Client: The target is a DUF3870 domain-containing protein from Actinomycetes: MIVAEVQPVHWDTAPVAKRDSIIVIGYARVAAGAAAHAVQEHLAISLRIDRETHVVTEVDSTAATGLVRRWLAELLTGVDFSADITPLLAEIETAYLGHGNGAIRQAIGDAWRRYAARAAK

The starting nanobody is: QVQLVESGGGMVQPGGSLRLSCAASGFEFEFSSMSWVRRAPGKGPEWVSTINAFLNEGSYAESVEGRFTISRDNAKNTLYLQMNSLKPEDTALYYCAKGTYFRREPSLEYWGQGTQVTVSS

Modelled complex:
């Protein structure tokens, strides 16, 4: 007797890249005197990272303006977090003229530390 | 400005031990891979060890594997090289360098002045 095979929807048929990625969020406090602090006390930068390659694939943030949010996404997408990221941090230091430069670099560093700690296990 | 200052060299007998230090400044040390490179008299640079910032794991040249241990203290911005079971062929000027040097020609951006290690009876 041939039993008709009912194949359930395979819940792990998602692309391998999605199953091998993780969301990491880095935080920094925004300086009390900055205009961004009046809106939000913390800067958060959210990164989707491919765990196999350690490359950032998606970026979002709570930066106060859409231009800065888009700029951060453009800058961080494609960054290999397993490589030396000090050139990235140096670029931000010189390319972002305004309050919050330190917070941006701190939030990126916080995300990196959190991801590095996870990846080491 | 990036600065790297090596110390801890000296004269030791074969079988002895030394611990080299490298004080780093002018960059975000925590996120940088760091390397030790040595230059014996009359020879070109030879890679010794690299510590990857991301995984905090050391890699070593075959000639020193099992005898040398690279480590770092991010709170003090200091890189270390513990050298045990020293041999006369370990005699060289030891440099601290910012960056990765694994399996490639030296392309390290910044070097210190070096610290001399002499192993002799």
């Amino acid at each position: 007797m041939i039993v008709a095979e009912v194949q359930p929807v395979h819940w792990d048929t998602a692309p391998v890249a999605k199953r091998d990625s993780i969301i990491v969020i880095g935080y920094a406090r925004v300086a009390a005197g900055a205009a961004a602090h009046a809106v939000q006390e913390h800067l958060a930068i959210s990164l989707r990272i491919d765990r196999e390659t350690h490359v950032v694939t998606e970026v979002d943030s709570t930066a106060a303006t859409g231009l800065v949010r888009r700029w951060l996404a453009e800058l961080l997408t494609g960054v290999d977090f397993s490589a030396d990221i000090t050139p990235l941090l140096a670029e931000i230091e010189t390319a972002y003229l305004g309050h919050g430069n330190g917070a941006i670099r701190q939030a990126i560093g916080d995300a990196w530390r959190r991801y590095a700690a996870r990846a080491a296990k | 400005q990036v600065q790297l200052v090596e110390s801890g060299g000296g004269m030791v007998q074969p079988g002895g031990s030394l611990r080299l230090s490298c004080a780093a400044s002018g960059f975000e040390f925590e996120f940088s891979s760091m390397s030790w490179v040595r230059r014996a008299p009359g020879k070109g640079p030879e890679w010794v060890s690299t510590i990857n910032a991301f995984l905090n794991e050391g890699s070593y040249a075959e000639s020193v594997e099992g005898r040398f241990t690279i480590s770092r203290d991010n709170a003090k911005n200091t890189l270390y090289l513990q050298m045990n079971s020293l041999k006369p062929e370990d005699t060289a000027l030891y440099y601290c360098a910012k960056g990765t040097y694994f399996r490639r020609e030296p392309s390290l951006e910044y070097w210190g002045q070096g610290t001399q290690v002499t192993v002799s009876s």

Consultant: Every structure and outcome here reflects a computational prediction of the interface rather than a laboratory measurement.

Client: Numbering sequentially along each chain, the first round changes the binder by E28L, F31V and S33D. What happens?

Consultant: The set is expected to reduce affinity. Binder E28 originally forms a salt bridge with target R105, F31 nestles against target I85, L89, G109, W112 and R113, and S33 grazes target D84. The variant cannot be placed reliably, and the blame cannot be divided among these CDR1 changes.

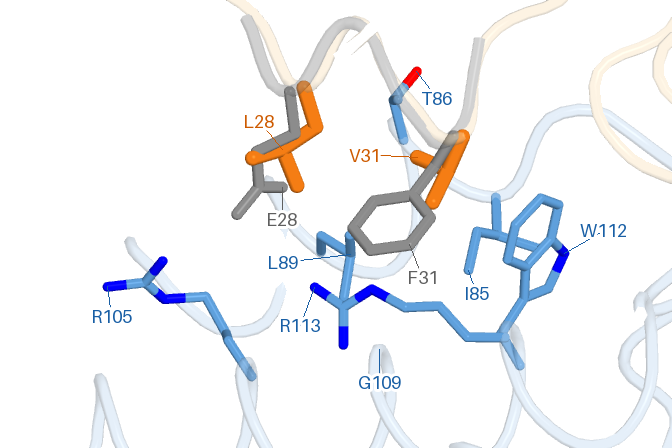
F31V and E28L near target L89, R105 and W112, with old side chains gray, new ones orange and target residues blue. Each close-up shows one of several predicted models, with close polar atoms joined by dashes; a bond that most other predictions lack is treated as absent in the text.

Client: What about F31Y with F54Y?

Consultant: This pair is expected to hurt. In CDR2, binder F54 lies against target H54, F81, S82, W112, Y115, A116 and A119. With both tyrosines, no dependable pose emerges, perhaps because hydroxyls suit these largely nonpolar patches poorly.

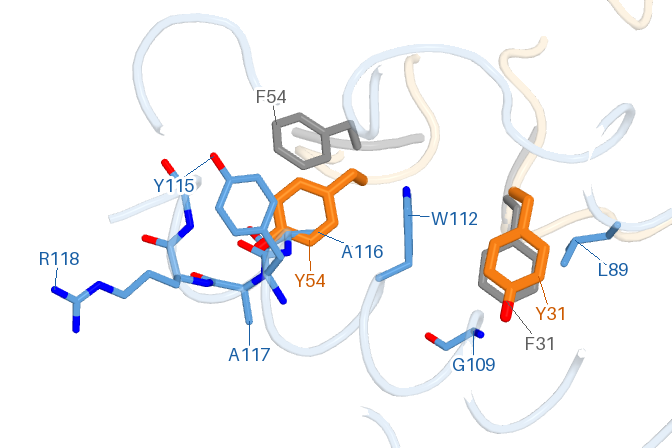
F54Y and F31Y beside target L89, W112 and Y115.

Client: And E28D alone?

Consultant: It is expected to reduce affinity, and the binder's placement becomes uncertain. Aspartate keeps the charge but is one carbon shorter, so it may struggle to reach target R105.

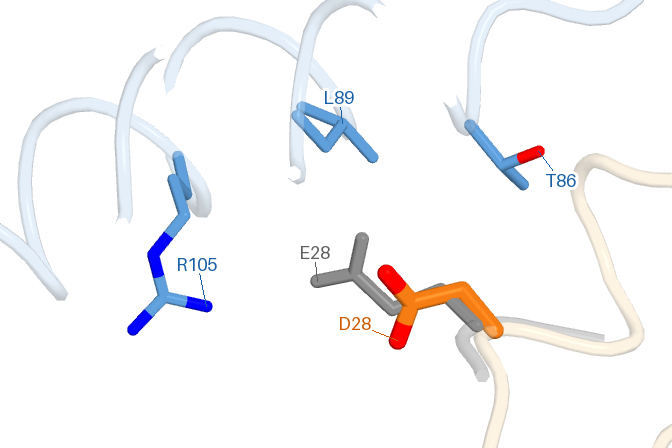
E28D with target T86, L89 and R105.

Client: Suppose E28D comes with Y101K and F102Y in CDR3?

Consultant: Affinity is expected to stay about level, so the start remains the working design. Binder D28 rests on target L89 instead of pairing with R105. K101, like the tyrosine before it, has no steady partner, but Y102 newly meets target P87 and hydrogen-bonds to E91, possibly offsetting the loss.

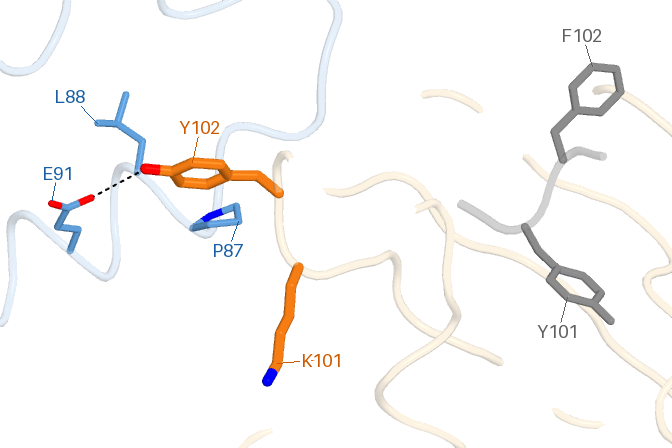
F102Y and Y101K near target P87, L88 and E91.

Client: What does F102Y do by itself?

Consultant: It is expected to make little difference and is not kept. Neither ring holds a consistent contact here, so the hydroxyl alone seems insufficient to engage target E91.

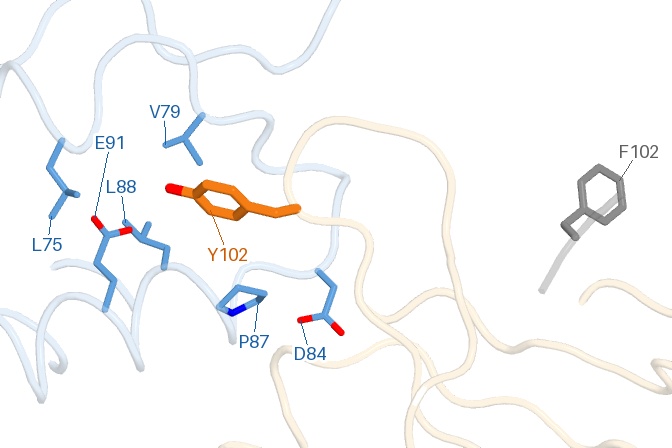
F102Y with target V79, P87, L88 and E91.

Client: How about E28D, Y101D and P106T?

Consultant: Together they are expected to neither help nor hurt, and the working design stands. Binder D28 only brushes target T86 and L89, while positions 101 and 106 remain unengaged. The contacts do not explain why losing the salt bridge is tolerated.

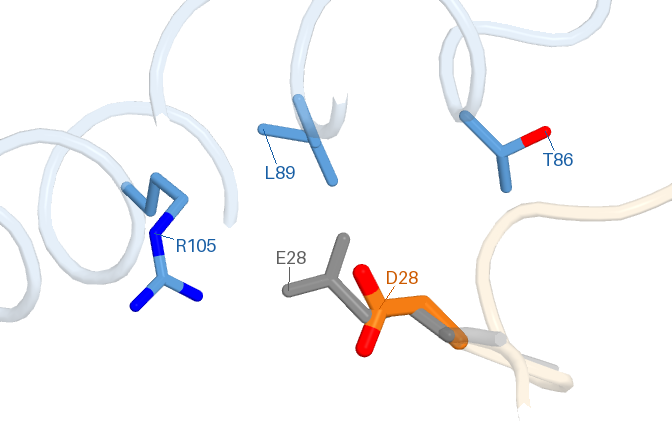
E28D beside target T86, L89 and R105.

Client: The next round tries N52R and F54D in CDR2.

Consultant: Those changes are expected to reduce affinity. Binder N52 only skims target S82, whereas F54 covers a broad aromatic patch. The variant has no trustworthy pose. Trading that ring for a small charged group is a plausible cause, though the arginine may contribute.

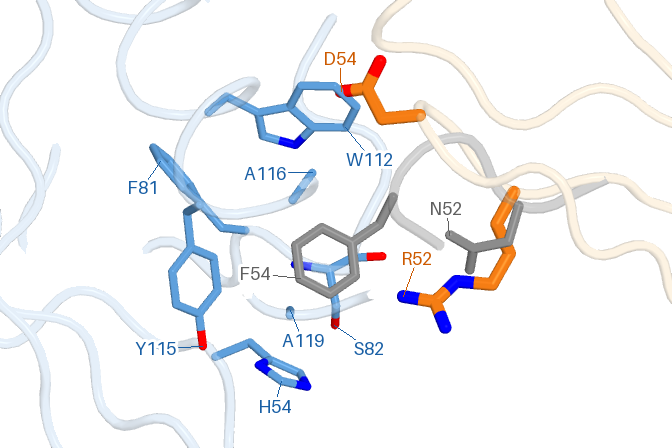
F54D and N52R near target S82, W112 and Y115.

Client: And just F54Y?

Consultant: Even that is expected to hurt. One added hydroxyl leaves the binding arrangement unresolved, suggesting that the site around target W112 and Y115 lacks room or a partner for it.

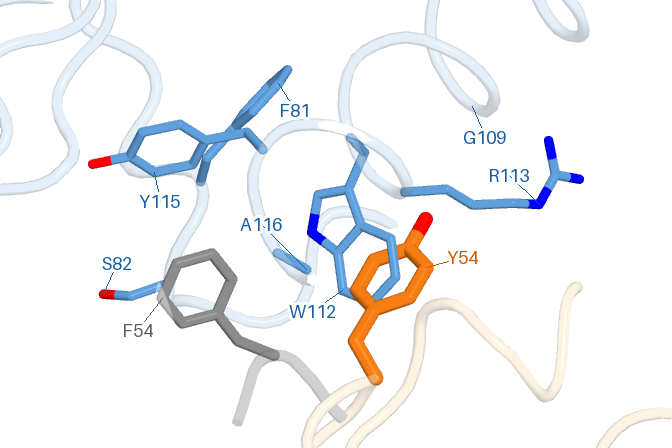
F54Y among target F81, W112, Y115 and A116.

Client: What comes of Y101D, F102Y and E109D?

Consultant: This trio is expected to enhance affinity and becomes the working design. None of these binder positions had a steady contact before. Now Y102 sits against target V79, P87 and L88 and hydrogen-bonds to E91, using both ring and hydroxyl. Binder D101 grazes target P87, and D109 stays unengaged. Since F102Y alone is neutral, its companions may help position CDR3.

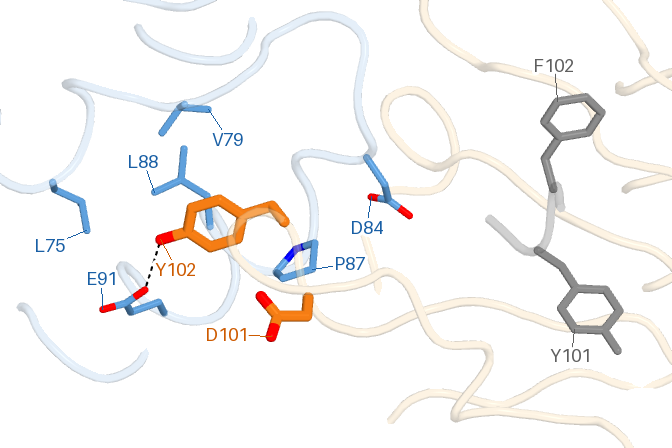
F102Y and Y101D with target V79, P87, L88 and E91.

Client: On that background, what does F31Y do?

Consultant: It is expected to reduce affinity sharply. The phenylalanine's fit among target I85, L89, G109, W112 and R113 gives way to an uncertain pose. Target G109 has no side chain, so the ring probably lies close to the helix backbone, with little space for a hydroxyl.

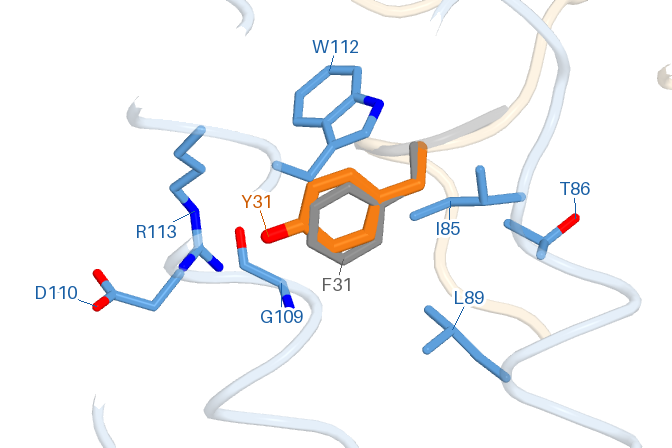
F31Y among target I85, L89, G109 and W112.

Client: And G58K in CDR2?

Consultant: That change is expected to help, and it carries forward. Neither residue holds onto the target directly. Elsewhere, binder L55 settles against target A119 and A120, and binder R104 forms a salt bridge with target D80. Binder S32 and N52 lose hydrogen bonds to target D84 and S82, respectively, and F54 leaves target F81. The benefit may be indirect.

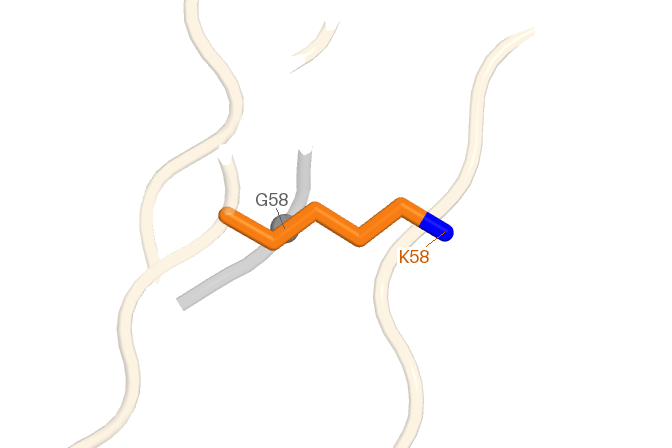
G58K, with no target residue close enough to draw.

Client: What about F31V plus L55R?

Consultant: They are expected to hurt badly, and no convincing pose remains. Valine probably underfills the space F31 occupies, while arginine brings charge where leucine meets target A119 and A120. Either could be responsible.

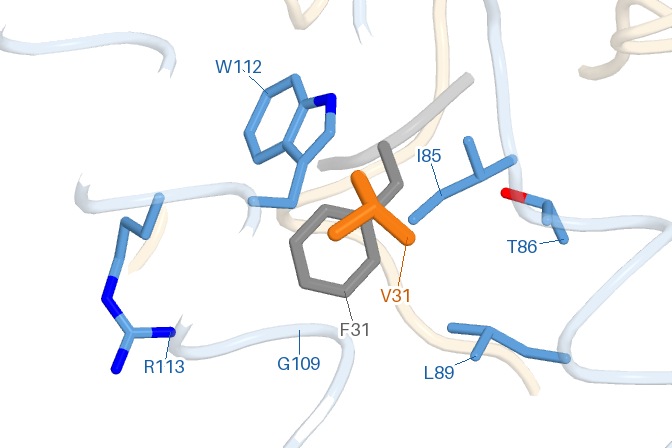
F31V near target I85, L89, W112 and R113.

Client: How does N52K fare?

Consultant: It is expected to enhance affinity and joins the working design. Where asparagine only skims target S82, lysine hydrogen-bonds to its backbone, plausibly thanks to its longer reach. The gain comes despite binder R104 losing its bridge to target D80.

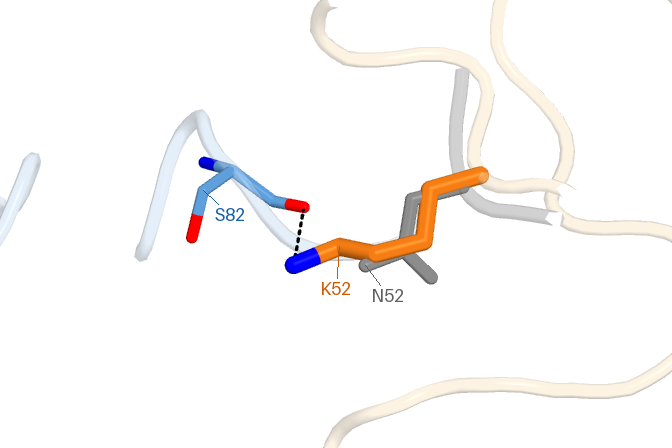
N52K beside target S82.

Client: Then K52N, L55G and G99T?

Consultant: This round is expected to reduce affinity greatly. It removes the lysine that bonds to target S82 and the leucine covering target A119 and A120, and adds bulk where binder G99 grazes target D84. The resulting pose is unreliable, and no single cause can be picked out.

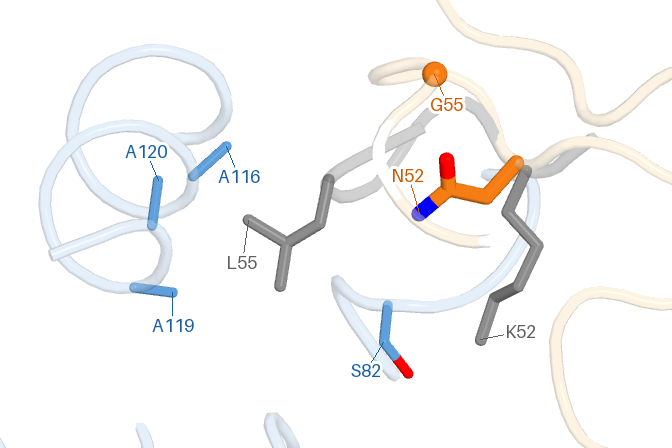
K52N and L55G with target S82, A119 and A120.

Client: What if K52N comes with E28D and D101K?

Consultant: That combination is expected to hurt severely. Binder D28 keeps contact with target L89 but loses R105, and N52 lacks the bond to target S82. Binder D101 by now touches target A83 and bonds to the D84 backbone, while K101 does neither. These losses may add up.

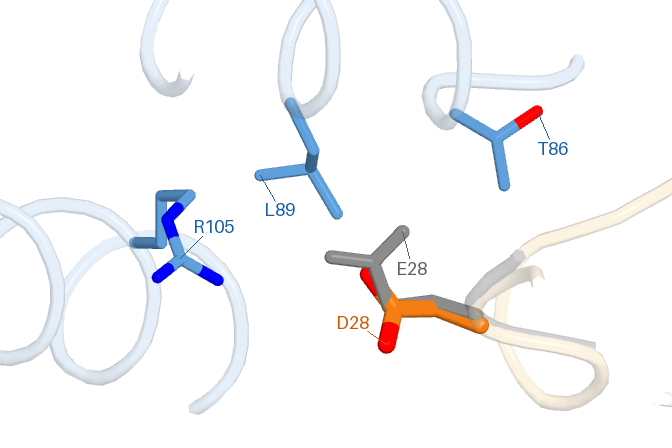
E28D near target T86, L89 and R105.

Client: And D101K with R104G?

Consultant: The pair is expected to help, and both are kept. Binder K101 gives up the aspartate's contacts and just brushes target D84 and P87; position 104 has no steady partner before or after. Binder Y102 gains packing against target V79 and E91, and R103 bonds to the backbone of target L75, although K52 loses its bond to target S82. Glycine's flexibility may let CDR3 settle differently, but neither change is tested alone.

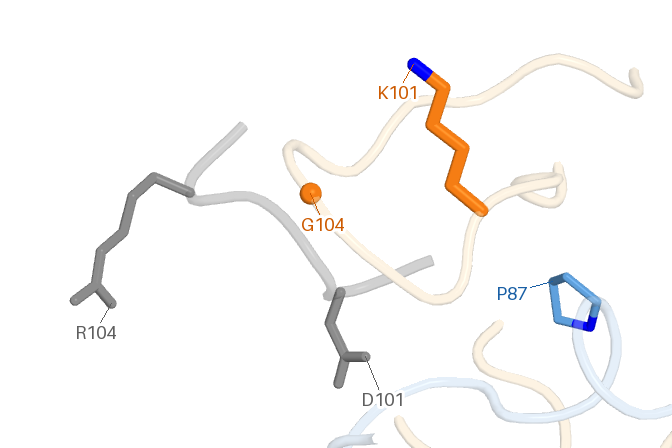
D101K and R104G with target P87.

Client: Which design comes out best overall?

Consultant: This last one, which is expected to enhance affinity greatly over the start. It carries N52K, G58K, Y101K, F102Y, R104G and E109D: QVQLVESGGGMVQPGGSLRLSCAASGFEFEFSSMSWVRRAPGKGPEWVSTIKAFLNEKSYAESVEGRFTISRDNAKNTLYLQMNSLKPEDTALYYCAKGTKYRGEPSLDYWGQGTQVTVSS

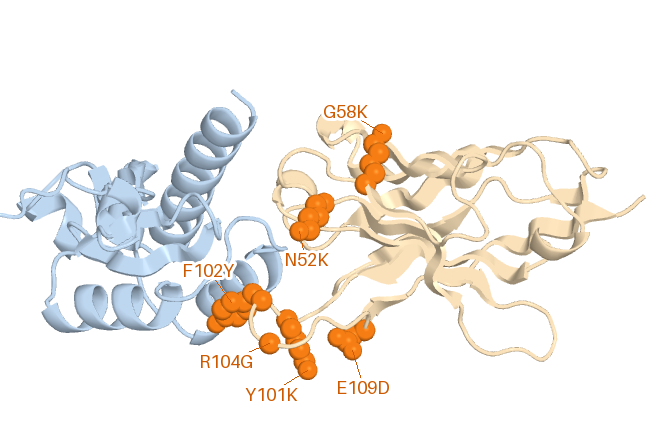
The final complex, with the target pale blue, the binder pale orange and side chains that differ from the start as orange spheres.

Client: So what does this target want from a binder?

Consultant: The predictions favor phenylalanines at binder positions 31 and 54, both against target W112, with nonpolar L55 covering target A119 and A120. Around them, binder E28 and E30 pair with target R105 and R113, while S32, S33 and K98 engage target D84.

In CDR3, they favor tyrosine at 102, reaching target P87 and E91, though its benefit appears only alongside other loop changes. Binder R103 adds backbone bonds to target L75 and T77. Lysines at binder 52 and 58 are also favored, without a lasting direct contact to explain why.

They disfavor tyrosine at 31 or 54, and every combination that shrinks either ring or replaces L55 fares worse. Shortening E28 is at best tolerated in company, so glutamate remains the preferred choice there.